The starting design is a nanobody set against a type II toxin-antitoxin system toxin of the RelE/ParE family, from Bacteroidota.

Target: MKREIRLSKRAMQKLDSLLVYLEEEWSTKVKYEFVQKLDKSLKQIQKLPDSFPESEKIRGLRKCVVTKQTTVFYRYSEATIDVVTIFDNRKNPKSLKKETKE

Starting nanobody: QVQLQESGGGLVQPGGSLRLSCAASGRTGRVFGMGWFRQAPGKGREFVASIITIIGITDYTDSVKGRFTISRDNAKNTMYLQMNNLKPEDTATYYCARNDRGGSLRLASNYDHWGQGTQVTVSS

Computed backbone of the complex, before any changes:
């Protein structure tokens, strides 16, 4: 049985910000490569959700390192993979400044 | 208000293909996901496919996996369902829907806006 991948509102917001950042500060190619790596990681979580370590930072969650810079924090049930939040160490004040200029 | 309009339904022979379109119009907000549902006579509305809009992650019911492809053209604000190798059991009214709040995209009750439906009939 294939678990449904769900994104929390917070995870959606963080992903949106990250994708904008990657495209603006790096390139459209870097954004697409990240999305492909994220897709592969989420599929691995669906297949073997208990194969990734529990998070030391956030109790009750497991973590999956997608890239050197990006980690997905999730929990799962029999039916779902719930992506609760995402951490990325590349985001900087320049990206936030661009968001506020609009 | 958001309005959704399906198109592309019709009569097709088994093994054939159709492409459904779902055009969105009206005031837009943040879209978390979009989906296709179908309803055959005498049955409830069932999940067919969904897409998480910002990252393009797709999900499919098992009976259409490998035959149907959901996609979205952000510039046109349009979602598509490419339906290949159609079978008689695919005969149904197909509805597109939009989820603005998150949660499961497999549950029709989680969708905030619905189209009117387009008929797909697979018959020899």
């Amino acid at each position: 049985m294939k678990r449904e991948i769900r994104l929390s509102k917070r995870a959606m917001q963080k992903l949106d910000s990250l994708l904008v950042y990657l495209e603006e500060e790096w390139s459209t190619k870097v954004k697409y490569e990240f999305v492909q790596k994220l897709d592969k990681s989420l599929k691995q979580i669906q297949k073997l959700p208990d194969s990734f370590p529990e998070s030391e930072k956030i109790r009750g969650l497991r973590k999956c390192v997608v890239t050197k810079q990006t980690t997905v924090f999730y929990r799962y049930s029999e039916a779902t993979i719930d992506v609760v939040t995402i951490f990325d160490n590349r985001k900087n004040p320049k990206s936030l400044k661009k968001e506020t200029k609009e | 208000q958001v309005q959704l309009q399906e198109s592309g339904g019709g009569l097709v022979q088994p093994g054939g293909s159709l492409r459904l379109s779902c055009a969105a119009s009206g005031r837009t907000g943040r879209v978390f996901g979009m989906g296709w549902f179908r309803q055959a006579p005498g049955k409830g509305r069932e999940f067919v496919a969904s897409i998480i809009t910002i990252i393009g992650i797709t999900d499919y019911t098992d009976s259409v996996k490998g035959r149907f492809t959901i996609s979205r053209d952000n510039a046109k604000n349009t979602m598509y369902l490419q339906m290949n190798n159609l079978k008689p059991e695919d005969t149904a009214t197909y509805y597109c829907a939009r989820n603005d709040r998150g949660g499961s995209l497999r549950l029709a009750s989680n969708y905030d806006h619905w189209g009117q439906g387009t008929q797909v009939t697979v018959s020899s």

Numbering runs sequentially along each chain, not by an antibody scheme. All structures and effects on binding here are computed, not measured.

In the nanobody's CDR1, R30 forms a salt bridge with target D16, and F32 rests on target K9 and M12. In CDR2, I52, I54, I55 and I57 cover target L7, M12, L15, D39 and L42, while D59 lies near the like-charged target E4. In CDR3, S104, L105 and R106 hydrogen-bond to that same E4, on the target's N-terminal strand. This design is the first baseline, and each mutant is built on the best design so far.

## I52M

What happens when CDR2 takes the mutation I52M?

It is predicted to impair binding severely. I52 packs against target L7, whereas the mutant has no reliable pose. A long, flexible methionine may fit this spot less well than a compact, branched isoleucine.

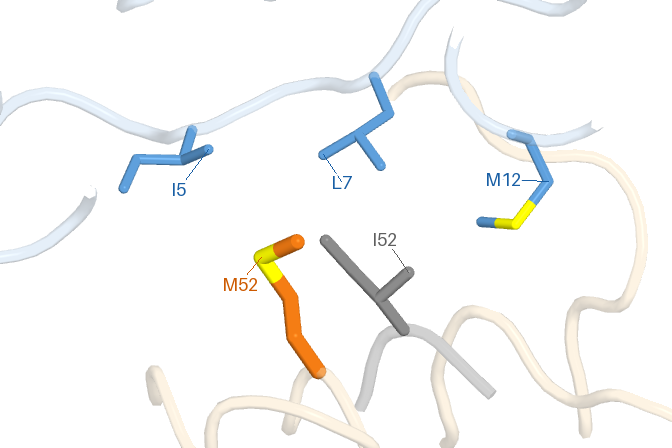
I52M near target I5, L7 and M12, with the old side chain gray, the new one orange and target residues blue. The close-ups each come from a single predicted structure, whose polar contacts are dashed; the text counts only contacts that most of the models share.

## G103D

How does G103D, in CDR3, compare with the baseline?

It is far inferior by the score. G103 only brushes target R6, but the mutant docks differently, with D103 grazing target Y32. The original arrangement may need glycine's small size or backbone freedom.

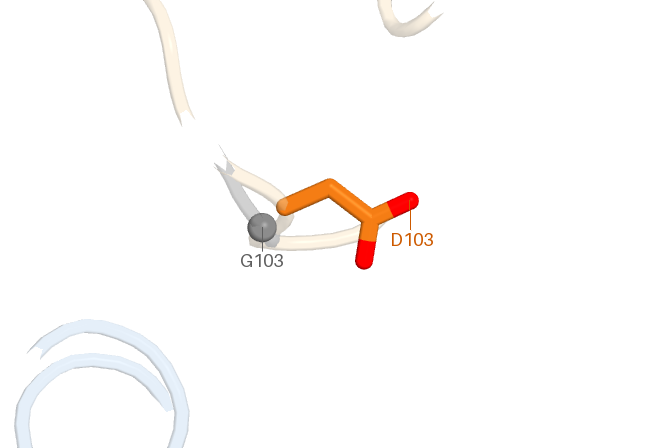
G103D, with the old binder laid onto the new pose and no target residue near enough to draw.

## G103Q/R106K

What comes of the CDR3 pair G103Q/R106K?

The pair is predicted to diminish binding sharply. R106 packs on target E4 and hydrogen-bonds through the backbone there, also bonding to the backbone of target K2. In the mutant's new pose, K106 has no lasting contact and Q103 skims target Y32. Keeping the positive charge does not rescue the pair, though neither mutation can be blamed alone.

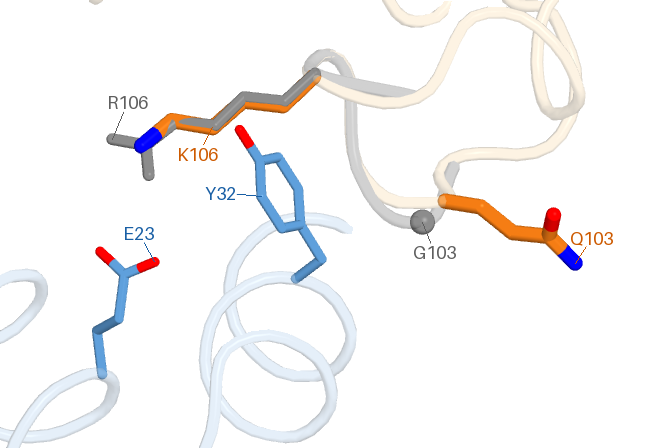
G103Q/R106K near target E23 and Y32, with the old binder laid onto the new pose.

## R106H

How does R106H fare by itself?

It is predicted to impair binding greatly. Histidine still packs on target E4 but loses both of arginine's hydrogen bonds, perhaps because it is shorter. Binder F32 also leaves target K9, and D59 moves away from target E4.

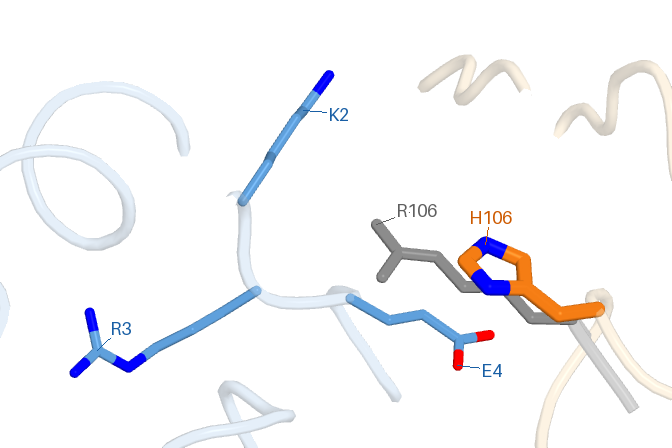
R106H beside target K2, R3 and E4.

## I57K

What does I57K do in CDR2?

This mutant is far inferior by the score. I57 packs against target D39 and L42, and with lysine no dependable pose emerges. Although D39 offers an opposite charge, the spot probably favors a nonpolar side chain beside L42.

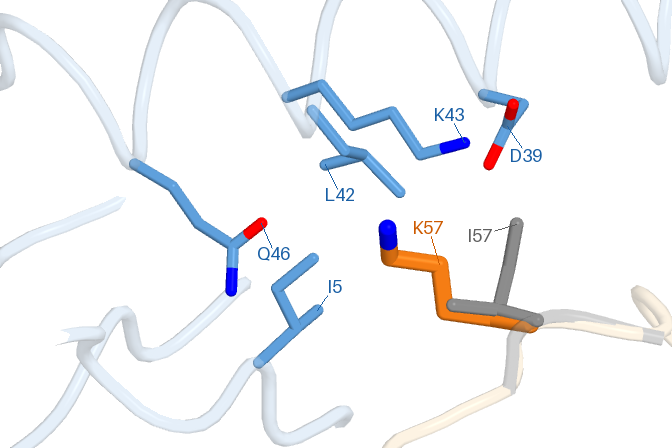
I57K near target I5, D39 and L42, with the mutant laid onto the earlier pose.

## I55A/R106W

What follows from I55A/R106W, spanning CDR2 and CDR3?

Together they are predicted to diminish binding greatly, and the pose becomes uncertain. Alanine shrinks the side chain that covers target L15, while tryptophan puts a bulky ring where arginine meets target K2 and E4. Either could be responsible.

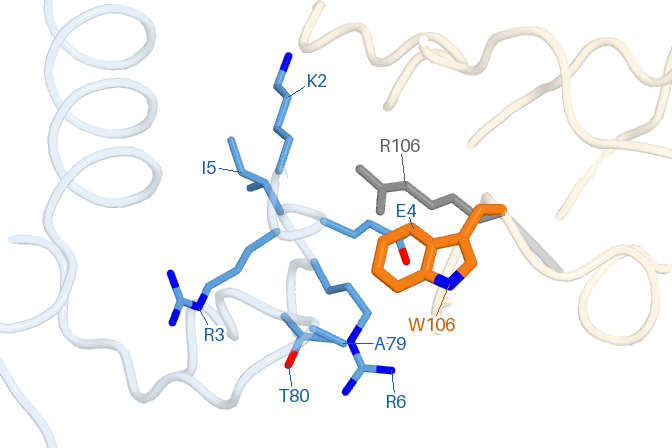
R106W near target K2, R3 and E4, with the mutant laid onto the earlier pose.

## R106N

What is the effect of R106N?

It is predicted to impair binding heavily. The pose shifts, and N106 merely grazes target T28 instead of holding K2 and E4. Binder F32 and I54 lose target K9 and M12 respectively, and D59 leaves E4. Asparagine can hydrogen-bond, but may lack the reach needed here.

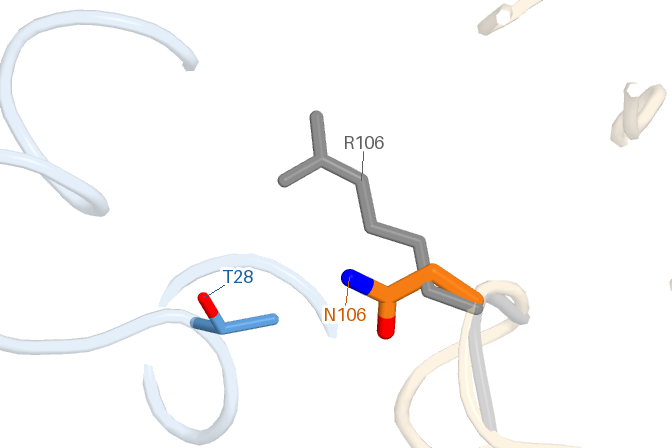
R106N near target T28, with the old binder laid onto the new pose.

## I55Y/S104T

Where does I55Y/S104T stand against the baseline?

It is far inferior by the score and yields no trustworthy pose. Tyrosine might crowd target L15, where I55 packs, or threonine's extra methyl might disturb the hydrogen bond from S104 to target E4. Their effects cannot be separated.

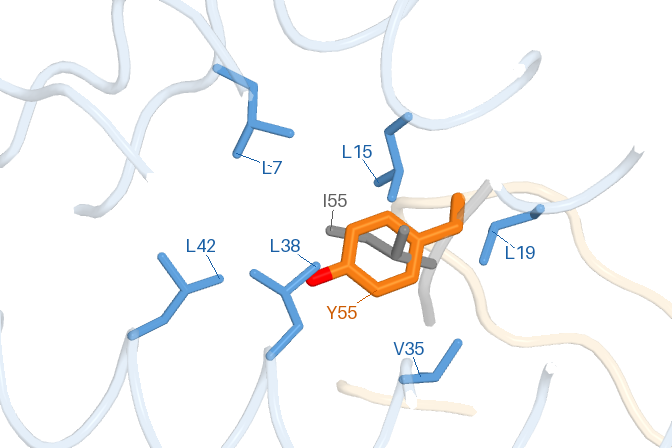
I55Y among target L7, L15, L19, V35, L38 and L42.

## G103D/R106H

What happens when G103D/R106H combines two earlier mutations?

The combination is predicted to diminish binding steeply, as each does alone. The nanobody docks differently: D103 trades its faint touch on target R6 for one on target Y32, and H106 keeps none of arginine's contacts.

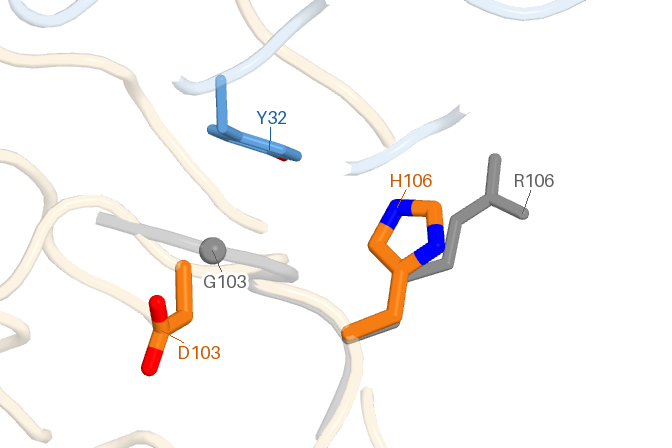
G103D/R106H near target Y32, with the old binder laid onto the new pose.

## I57L/R101N

How does I57L/R101N, in CDR2 and CDR3, fare?

It is predicted to improve binding and becomes the baseline. L57 packs on target I5 rather than D39 and L42. N101 lightly touches target K9, where R101 has no stable contact. Framework D62 gains target M1, while F32 loses target K9. Leucine may suit the nonpolar I5, and removing arginine may ease repulsion near K9, but neither mutation is tested alone.

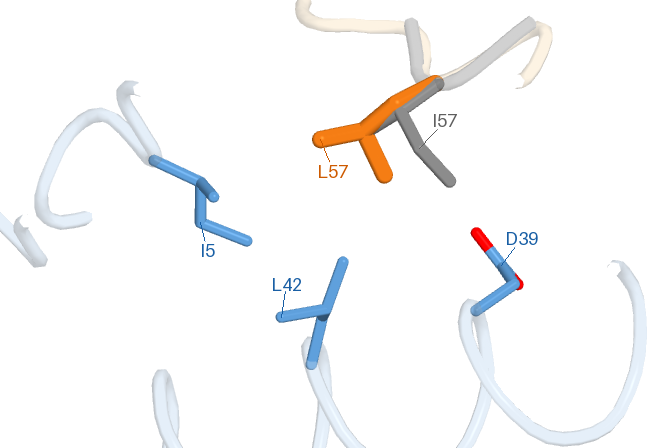
I57L beside target I5, D39 and L42.

## V31P

What does V31P do in CDR1?

It is superior by the score and is carried forward. Neither valine nor proline makes steady contact with the target, so direct contacts do not explain the gain. Binder I54 now also reaches target L19, possibly because proline stiffens CDR1 and helps settle the neighboring loop.

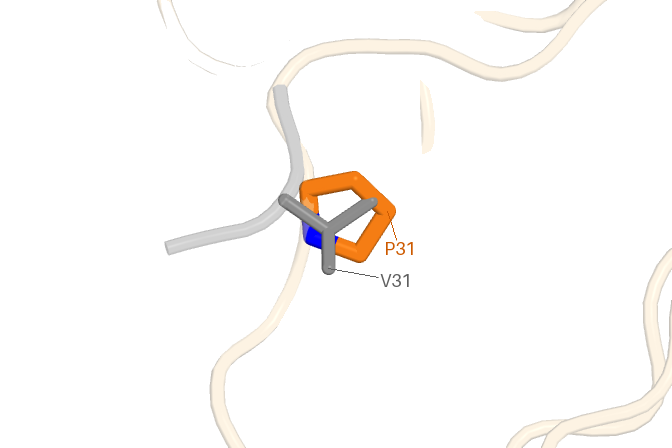
V31P, with no target residue near enough to draw.

## F32Y

What comes of F32Y, also in CDR1?

It is predicted to boost binding and joins the baseline. F32 packs only on target M12. Tyrosine keeps that contact, packs on target L7 and hydrogen-bonds to L7's backbone, while binder I55 gains contacts with target L15 and V35. The added hydroxyl plausibly anchors the ring to the strand.

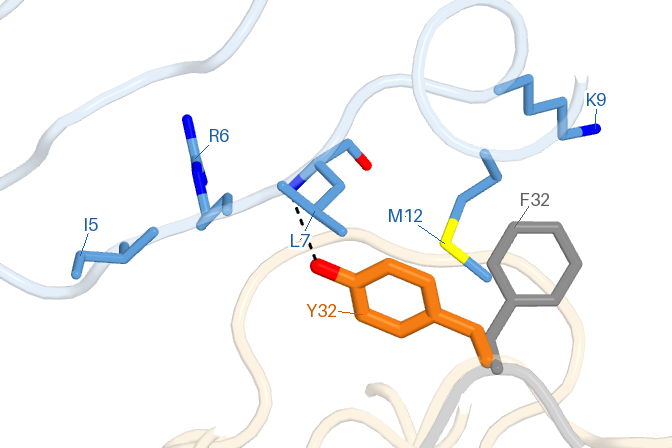
F32Y beside target R6, L7, K9 and M12.

## I54L

How does I54L, in CDR2, compare?

It is far inferior by the score. Leucine meets the same target residues as isoleucine: M12, L15, D16 and L19. The only contact lost is between binder I55 and target V35, which hardly explains so large a drop. Isoleucine's branching near the backbone may help shape the loop.

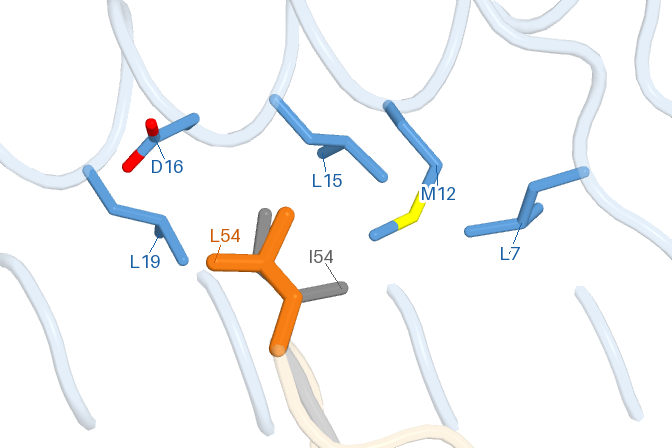
I54L against target M12, L15, D16 and L19.

## R106P

What follows from R106P?

It is predicted to impair binding drastically. In this baseline, R106 packs on target M1 and E4 and hydrogen-bonds to the backbone of target K2. The mutant sits differently, with P106 against target Y32. Like histidine and asparagine, proline probably cannot match arginine's reach, and it also constrains the backbone.

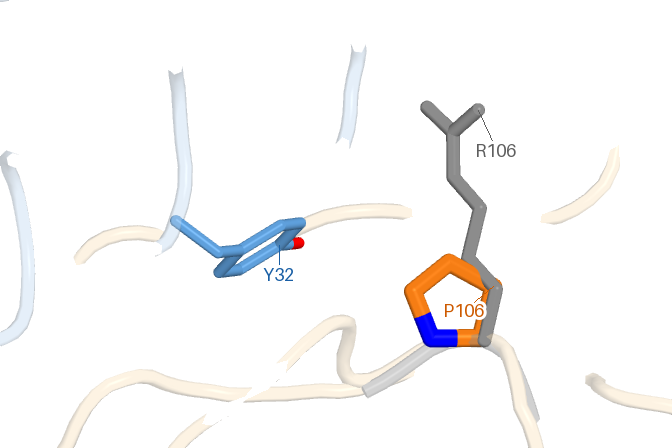
R106P near target Y32, with the old binder laid onto the new pose.

## Y32M

What happens with Y32M in the binder's CDR1?

It is predicted to diminish binding. Methionine retains target M12 but loses both the packing on target L7 and the hydrogen bond to its backbone. Phenylalanine lacks these too, suggesting that tyrosine's advantage lies in engaging L7.

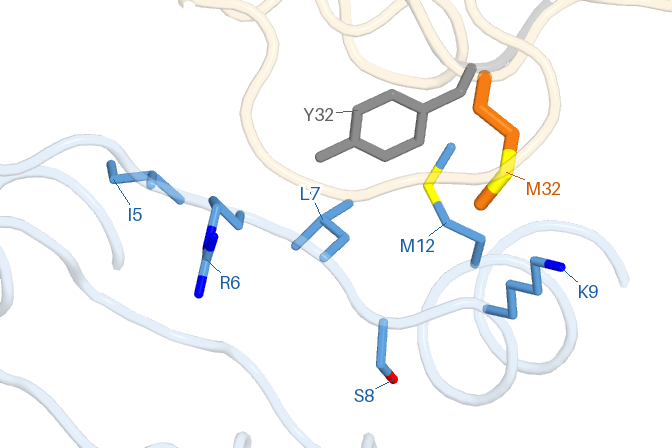
Binder Y32M beside target L7, K9 and M12.

## S104D

How does S104D fare in CDR3?

It is far inferior by the score. Serine's hydrogen bond to target E4 disappears, and the nanobody takes another pose, with D104 just brushing target Y32. Repulsion between aspartate and E4 is a likely cause.

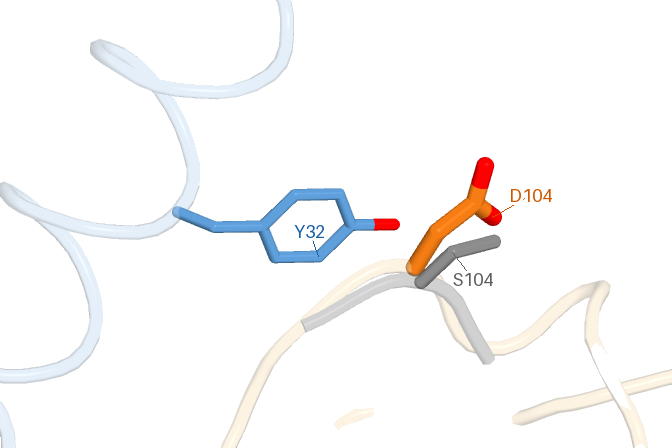
S104D near target Y32, with the old binder laid onto the new pose.

## What the target wants

The best design carries V31P/F32Y/I57L/R101N. It is far superior to the start by the score, and its interface is predicted with confidence.

Final nanobody: QVQLQESGGGLVQPGGSLRLSCAASGRTGRPYGMGWFRQAPGKGREFVASIITIIGLTDYTDSVKGRFTISRDNAKNTMYLQMNNLKPEDTATYYCARNDNGGSLRLASNYDHWGQGTQVTVSS

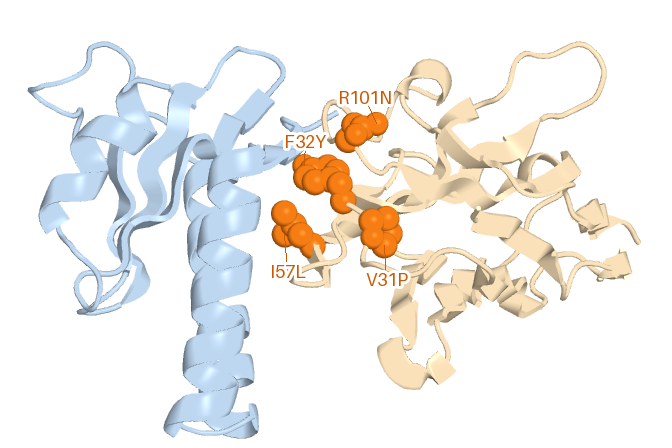
The final complex, with the target pale blue, the binder pale orange and side chains that differ from the start as orange spheres.

Across the target's nonpolar patch, the predictions favor branched aliphatic side chains: binder I52 on L7, I54 on M12, L15, D16 and L19, I55 on L15, V35 and L38, and L57 on I5. Shape appears to matter as well as hydrophobicity.

In CDR1, they favor a tyrosine at 32 that packs on target L7 and M12 and bonds to L7's backbone, with proline at 31 in support. R30 keeps its salt bridge with target D16, though it is never varied.

Along the target's N-terminal strand, they favor a flexible G103, a small, neutral S104 bonding to E4, and a long R106 reaching M1, K2 and E4. The backbone of L105 adds another bond to E4.

They disfavor methionine at binder positions 32 and 52, leucine at 54, lysine at 57, aspartate at 103 or 104, and every tested replacement of R106. Two like-charge pairings remain untested: binder D59 near target E4, and binder K65 near target K2.